# Side-chain swaps in a minibinder against a LacI family regulator

The target is a LacI family transcriptional regulator from Bacillaceae.

Target sequence: MLVNRFVPEINNYVILDDVQGAKIATKHLTDLGHQRIAHISGPLYTGTGISRFKGYREGLQEERITFNPSYVQESQYTVESGYVSMQKLLELPTPPTAIFASNIMTCLGAMKAIHDHGLIIPRDISLIGFHDVFFTSTLQPSLTTVKMPLYNMGRESVKKLIATINGEENENGLTISGASIVIRDSTSPPSI

Starting binder: SDDDFEDDFSAFSLIIGKALAKLVKKGVSAEKIAKIIASYPDEFHGSILKKLYKNLGGKESPENLKLLEKIKKDLEKLAKKQQ

Backbone model:
């Protein structure tokens, strides 16, 4: 009888709770009194794009704000695609008053489009981004963000990779919680 | 210490890239490395690959360049399967 000895498949994963993070972003905007809240999403074939869009929808639903598909622009996580997406939102018959952009590069594109349209953040449009990075505090205006627990994600990921090397794989996935908001100058209540 | 990161995004990518480089040096296949990278949020894939490449010696190792290109190909295949 032949006993198969395998190195276990490397299927260990550690993920962020992007649904929760995106819900926190959306509820920050609803807590400020915004009703017309848009989302510039990542690619909706990606796990992060799907999860952040889901959190956006859930945040609206919990505040009884009707989902409006015209307030969603699928983007590609780039400055250039964020610019184009924001431009399209600004050209709607009833433009949004607040934007949840799916990452910081998208925020940079949106900021430029808002500025090129002659508008001021946060007076005319509030903007919140996903992930907090070293320059988000130095932008003008400084950017309100959702801070994900990336250090804890990294630590747990290394533990799983070491376990894999030692043949001690755990097949259960791990979702890292601990998303928080960093309130800065890019969000405010809607204008009158 | 190697804990002086610009931000948590860079820190995460560096930590993972270093760990993956150790796996490569122990003979873990490009396909398995690609599967590990694919398990992380896609917005980190590029930065993880850069840190992996740096920790494998960068341009000074043609063998590692070839391995990195295979990892990138396998990662692209995995991304297409998820669509």
């Amino acid at each position: 009888m032949l006993v198969n000895r395998f190195v276990p498949e490397i299927n260990n994963y550690v993920i962020l709770d992007d649904v929760q993070g995106a819900k926190i972003a959306t509820k920050h905007l609803t807590d400020l009194g915004h009703q017309r809240i848009a989302h510039i999403s990542g690619p909706l074939y990606t796990g992060t794009g799907i999860s952040r869009f889901k959190g956006y929808r859930e945040g609206l639903q919990e505040e009884r704000i009707t989902f409006n598909p015209s307030y969603v622009q699928e983007s590609q996580y780039t400055v250039e695609s964020g610019y184009v997406s924001m431009q399209k939102l600004l050209e709607l018959p009833t433009p949004p008053t607040a934007i949840f952009a799916s990452n910081i590069m998208t925020c940079l594109g949106a900021m430029k489009a808002i500025h090129d349209h002659g508008l001021i953040i946060p007076r005319d449009i509030s903007l919140i981004g996903f992930h907090d990075v070293f320059f988000t505090s130095t932008l003008q205006p400084s950017l309100t963000t959702v801070k994900m627990p990336l250090y804890n994600m990294g630590r747990e990921s290394v533990k799983k990779l070491i376990a894999t090397i030692n043949g001690e794989e755990n097949e259960n996935g791990l979702t890292i919680s601990g998303a928080s908001i960093v309130i800065r100058d890019s969000t405010s209540p809607p204008s009158i | 210490s190697d804990d002086d990161f610009e931000d948590d995004f860079s820190a995460f990518s560096l930590i993972i890239g270093k760990a993956l480089a150790k796996l490569v040096k122990k003979g873990v296949s490009a396909e398995k490395i690609a599967k590990i990278i694919a398990s992380y949020p896609d917005e980190f894939h590029g930065s993880i690959l850069k840190k992996l490449y740096k920790n494998l010696g960068g341009k000074e190792s043609p063998e590692n360049l070839k391995l990195l290109e295979k990892i990138k190909k396998d990662l692209e295949k995995l991304a297409k399967k998820q669509q």

Every structure and outcome here is a computed prediction, and none is a laboratory measurement.

Trial 1. S13N changes binder Ser13, in helix 1, which has no lasting contact with the target. This binder is predicted to bind about as strongly as the starting design, which remains the incumbent, the best design so far. Asn13 also finds no steady partner, which probably explains the indifference.

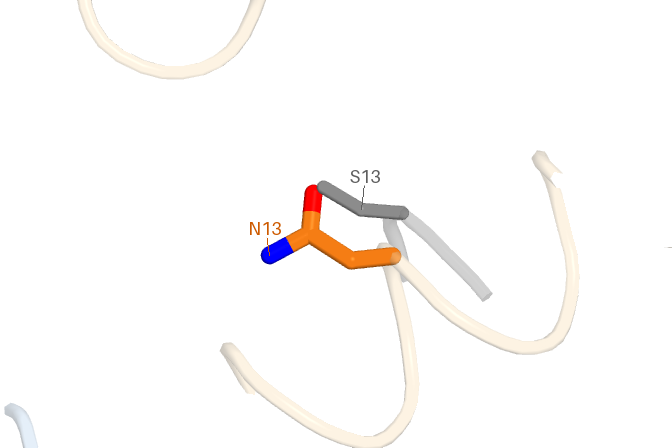
S13N, with the old side chain gray and the new one orange; target residues, otherwise blue, are too distant to be drawn. These views use one predicted model apiece and draw its polar contacts as dashes; some don't hold up in repeat predictions, and the text doesn't count them.

Trial 2. D7E lengthens Asp7, a binder loop residue that rests against target Val133 and Phe134 and hydrogen-bonds to the Phe134 backbone. In the modelled complex, the variant binds about as favorably as the incumbent and is not kept. Glu7 loses those contacts, but the binder shifts and gains others, including a backbone hydrogen bond from its Ser39 to target Val14. The gains may offset the losses.

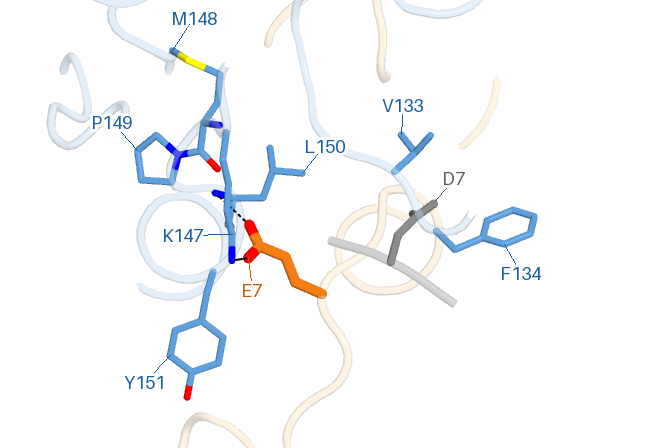
D7E, with target residues including Val133, Phe134 and Leu150.

Trial 3. Y40R replaces Tyr40, which lies against target Met153 and Ser157 from the loop after binder helix 2. With it in place, the binder is predicted to underperform the incumbent. The variant cannot be placed reliably, so its contacts are unknown. A flexible, charged side chain may be a poor substitute for the flat ring.

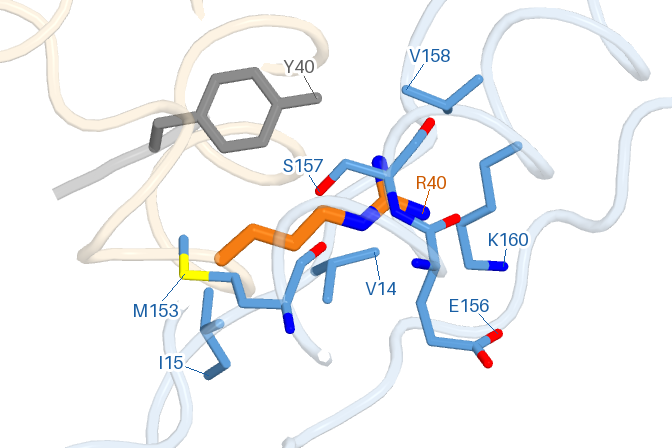
Y40R laid onto the incumbent's pose, near target Met153, Glu156, Ser157 and Lys160.

Trial 4. I15M alters Ile15 in binder helix 1, which only grazes target Gly154 and Val158. Predicted affinity rises sharply, and the variant becomes the incumbent. Met15 lies along target Tyr151, Gly154 and Arg155. Glycine has no side chain and leaves a hollow on a helix, which long, unbranched methionine probably fills better than isoleucine.

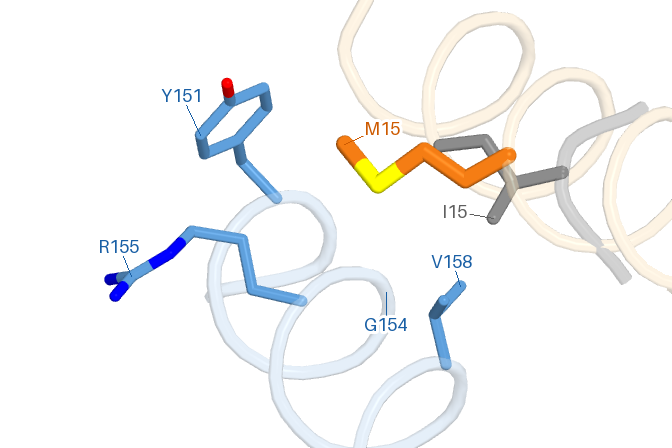
I15M, with target Tyr151, Gly154, Arg155 and Val158.

Trial 5. M15L exchanges that methionine, seated on target Tyr151, Gly154 and Arg155, for leucine. The swap is predicted to be highly unfavorable for binding, so Met15 stays. Leu15 meets Tyr151 and Gly154 but misses Arg155. Both branched residues fall well short, suggesting that reach and flexibility matter beyond hydrophobicity.

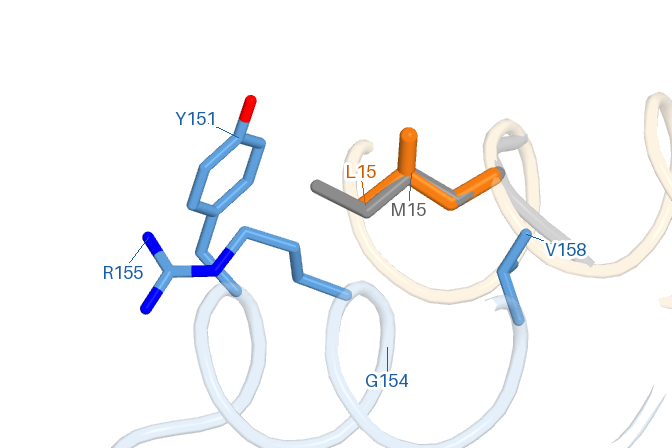
M15L, with target Tyr151, Gly154, Arg155 and Val158.

Trial 6. F12W enlarges Phe12 in binder helix 1, which covers target Leu150, Met153 and Gly154. This binder is expected to bind far more weakly than the incumbent. Trp12 keeps those partners and adds target Ser157, but the binder moves and its Asp7 loses the hydrogen bond to target Phe134. The larger ring seems to fit only by unseating other parts of the interface.

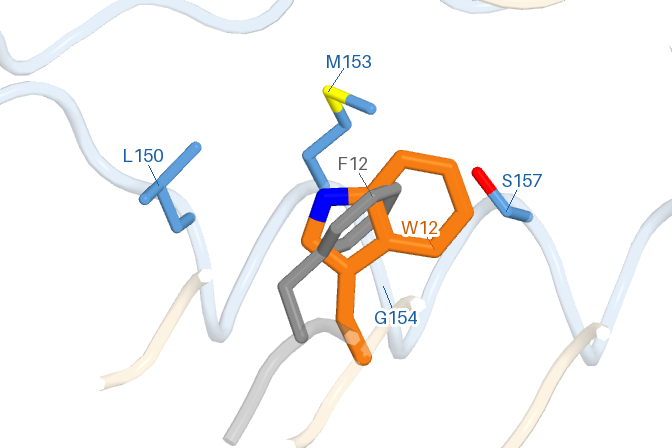
F12W, with target Leu150, Met153, Gly154 and Ser157.

Trial 7. F44E puts an acid in place of Phe44 in binder helix 3, which leans on target Leu150. In the computed complex, the variant binds less favorably than the incumbent. Glu44 hardly reaches Leu150, and the salt bridge from binder Asp8 to target Lys147 disappears. A carboxylate is presumably a poor partner for leucine's nonpolar surface.

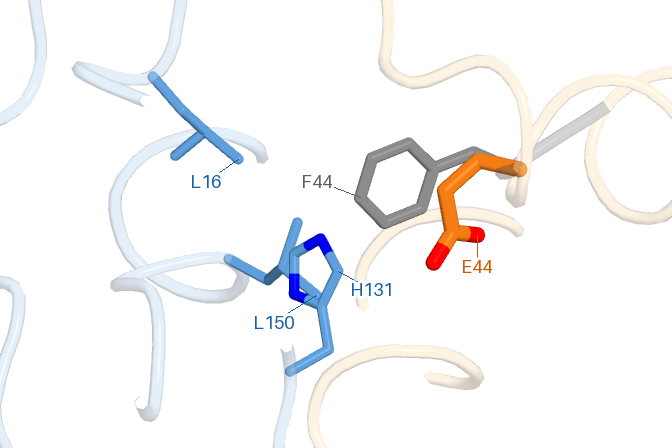
F44E, with target Leu16, His131 and Leu150.

Trial 8. D7P returns to binder Asp7, which contacts target Val133 and Phe134 and hydrogen-bonds to the latter's backbone. With proline in place, the binder is predicted to fall far behind the incumbent. Pro7 retains only the packing against Phe134, and binder Asp8, Phe9 and Phe12 each lose a contact. Glu7 gives up the hydrogen bond at no evident cost, so the likelier cause is proline's rigid backbone disturbing the start of helix 1.

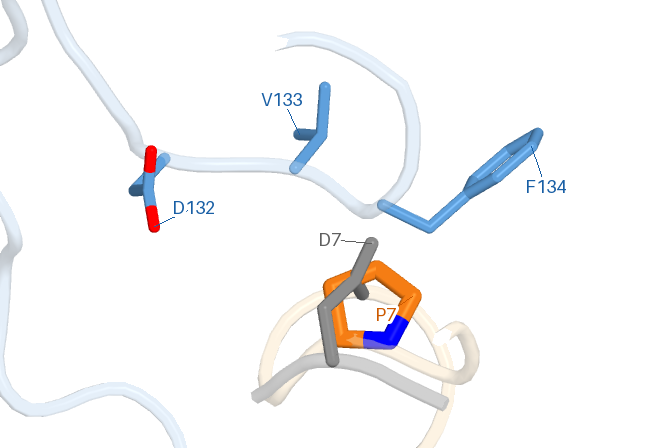
D7P, with target Asp132, Val133 and Phe134.

Trial 9. Y40L removes the ring of binder Tyr40, now resting on target Ser157. Predicted affinity falls steeply from the incumbent's. Leu40 only brushes target Ile10, Asn11 and Met153. Taken with Y40R, this suggests that neither length nor hydrophobicity alone replaces tyrosine's ring and hydroxyl.

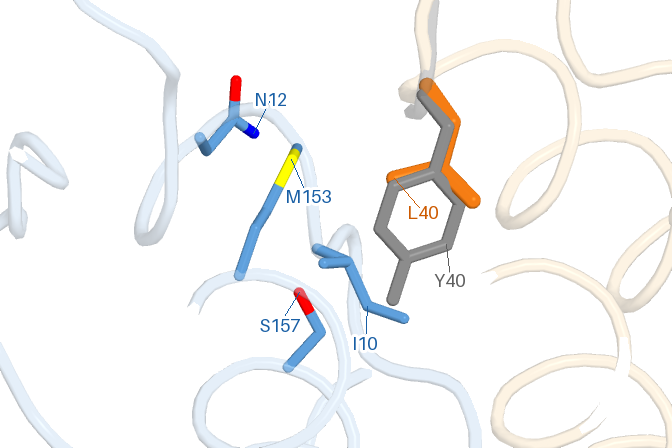
Y40L, with target Ile10, Asn12, Met153 and Ser157.

Trial 10. E43R reverses the charge of Glu43 in binder helix 3, which forms a salt bridge with target Arg52 and a hydrogen bond with target His131. The swap is computed to be strongly unfavorable for binding, and the incumbent stands. No dependable arrangement of the complex emerges. Repulsion from Arg52, replacing attraction, is a plausible cause.

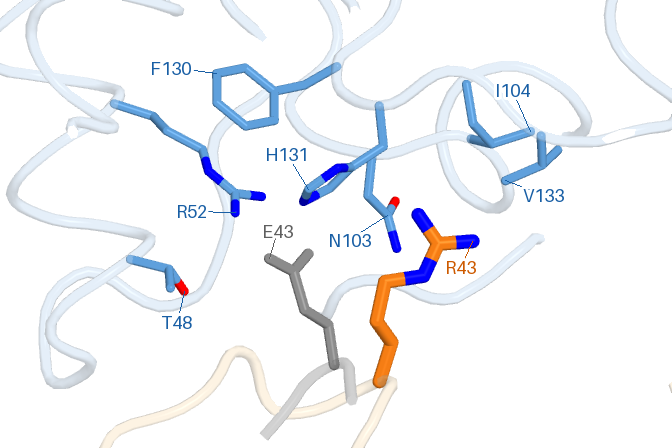
E43R, with target residues including Thr48, Arg52 and His131.

Trial 11. K22L changes Lys22 in binder helix 1, which has no steady partner on the target. With leucine in place, the binder is predicted to outperform the incumbent and succeeds it, carrying I15M+K22L. Leu22 settles against target Ile165, and binder Phe5 meets target Phe134. The leucine probably extends the nonpolar contact between the binder's helix and the target's.

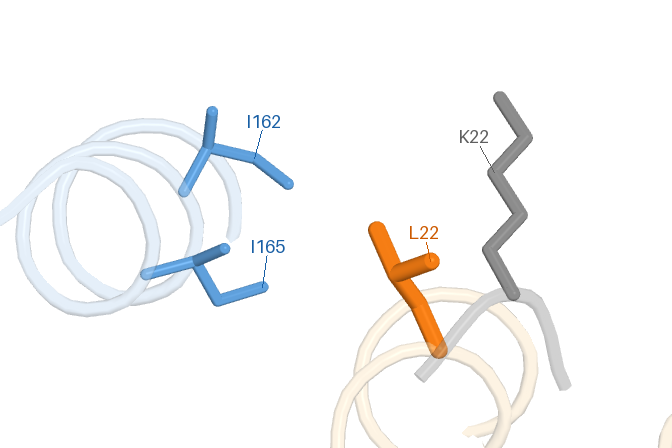
K22L, with target Ile162 and Ile165.

Trial 12. D8E+Y40L alters binder Asp8, in helix 1, which skims target Lys147, Leu150 and Tyr151, and binder Tyr40, which now contacts target Asn12, Met153 and Ser157, hydrogen-bonding to the last. This binder is predicted to bind much more weakly than the incumbent. Glu8 forms a salt bridge with Lys147 and meets Leu150, but Leu40 makes only glancing contact and the binder shifts. Trial 9 points to Y40L as the likely cause; the effect of D8E alone is unknown.

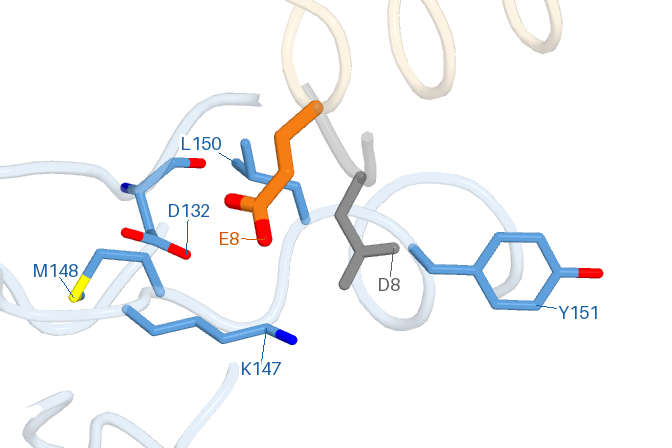
The D8E swap of D8E+Y40L, with target residues including Lys147, Leu150 and Tyr151.

Trial 13. E6P replaces Glu6, a binder loop residue without a stable target contact. In the modelled complex, the variant binds about as favorably as the incumbent, which is retained. Pro6 rests on target Phe134 while binder Phe5 leaves it, so one contact may simply stand in for another.

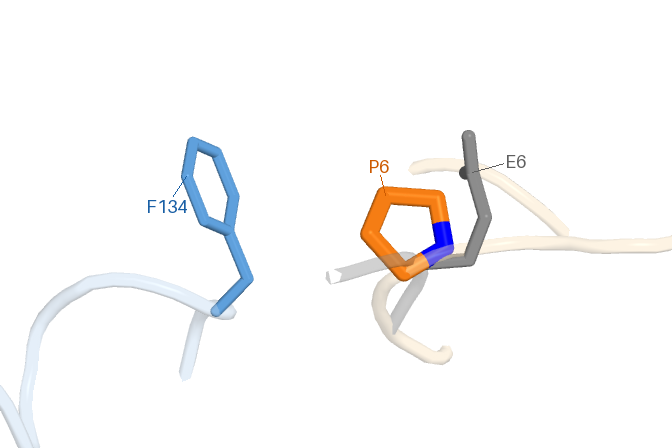
E6P, with target Phe134.

Trial 14. Q82N shortens Gln82 in binder helix 4, which does not consistently touch the target. Predicted affinity holds roughly steady, and the incumbent stays. Asn82 just grazes target Tyr45, apparently too lightly to matter.

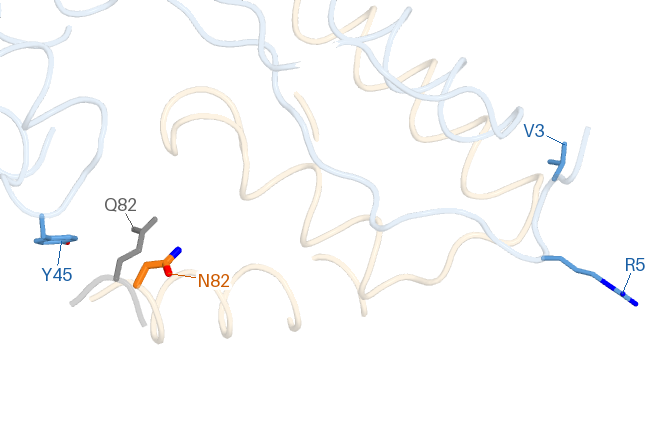
Q82N, with target Val3, Arg5 and Tyr45.

Trial 15. F9Y+F12Y adds hydroxyls to two rings in binder helix 1: Phe9, against target Val133 and Leu150, and Phe12, against target Leu150, Met153 and Gly154. The pair is predicted to be unfavorable for binding and is dropped. Both tyrosines keep these partners and Tyr9 adds target His131, while binder Tyr40 and Pro41 lose target Met153 and Thr48, respectively. Burying a hydroxyl on nonpolar surface may be costly, but neither swap can be blamed individually.

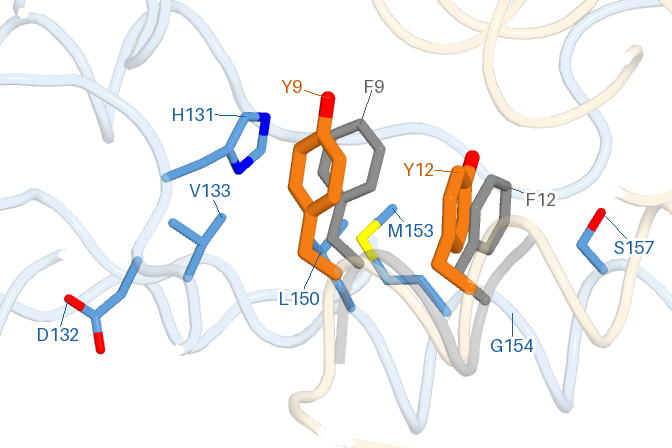
F9Y+F12Y, with target residues including His131, Val133, Leu150 and Met153.

Trial 16. L23M+S39T changes Leu23 in binder helix 1, which touches target Ile165, and Ser39 in binder helix 2, which scarcely reaches target Asn12. With both in place, the binder is predicted to outperform the incumbent and replaces it. Met23 spans target Leu161, Thr164 and Ile165, while Thr39 sits against target Ile10 and Tyr13. Methionine's reach and threonine's extra methyl group could each improve packing, though their contributions cannot be separated.

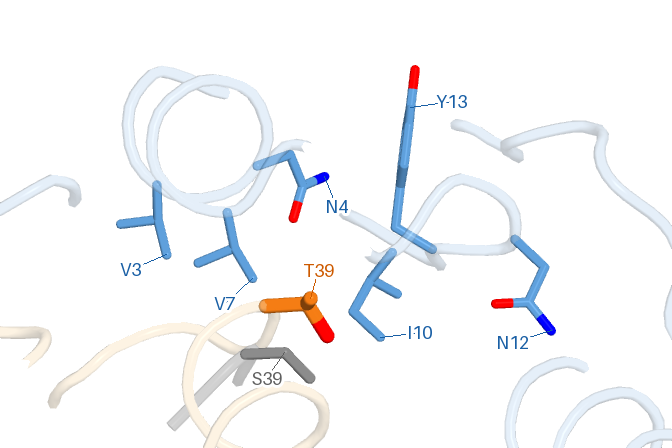
The S39T swap of L23M+S39T, with target residues including Ile10, Asn12 and Tyr13.

The best design overall carries I15M+K22L+L23M+S39T and is predicted to bind far better than the starting binder.

Final binder: SDDDFEDDFSAFSLMIGKALALMVKKGVSAEKIAKIIATYPDEFHGSILKKLYKNLGGKESPENLKLLEKIKKDLEKLAKKQQ

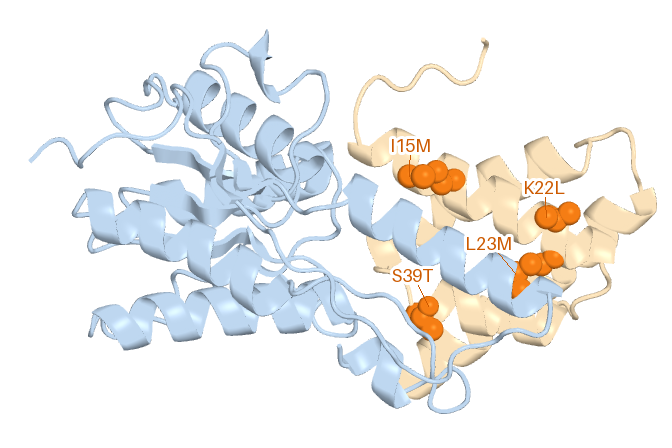
The final complex, with the target pale blue, the binder pale orange and the side chains changed from the start as orange spheres.

Against this target, the predictions favor a nonpolar binder face fitted to the target helix running from Leu150 to Ile165. They prefer methionine at binder position 15, over target Gly154, and leucine at 22, beside target Ile165, with phenylalanines kept at 9, 12 and 44 around target Leu150. Binder Met23 and Thr39 are favored as a pair. They also favor keeping binder Tyr40 against target Ser157 and binder Glu43 opposite target Arg52 and His131, whereas the swaps tried at binder positions 6, 13 and 82 make little difference.

The predictions argue against a binder with isoleucine or leucine at 15, tryptophan at 12, tyrosines at both 9 and 12, proline at 7, arginine or leucine at 40, arginine at 43 or glutamate at 44.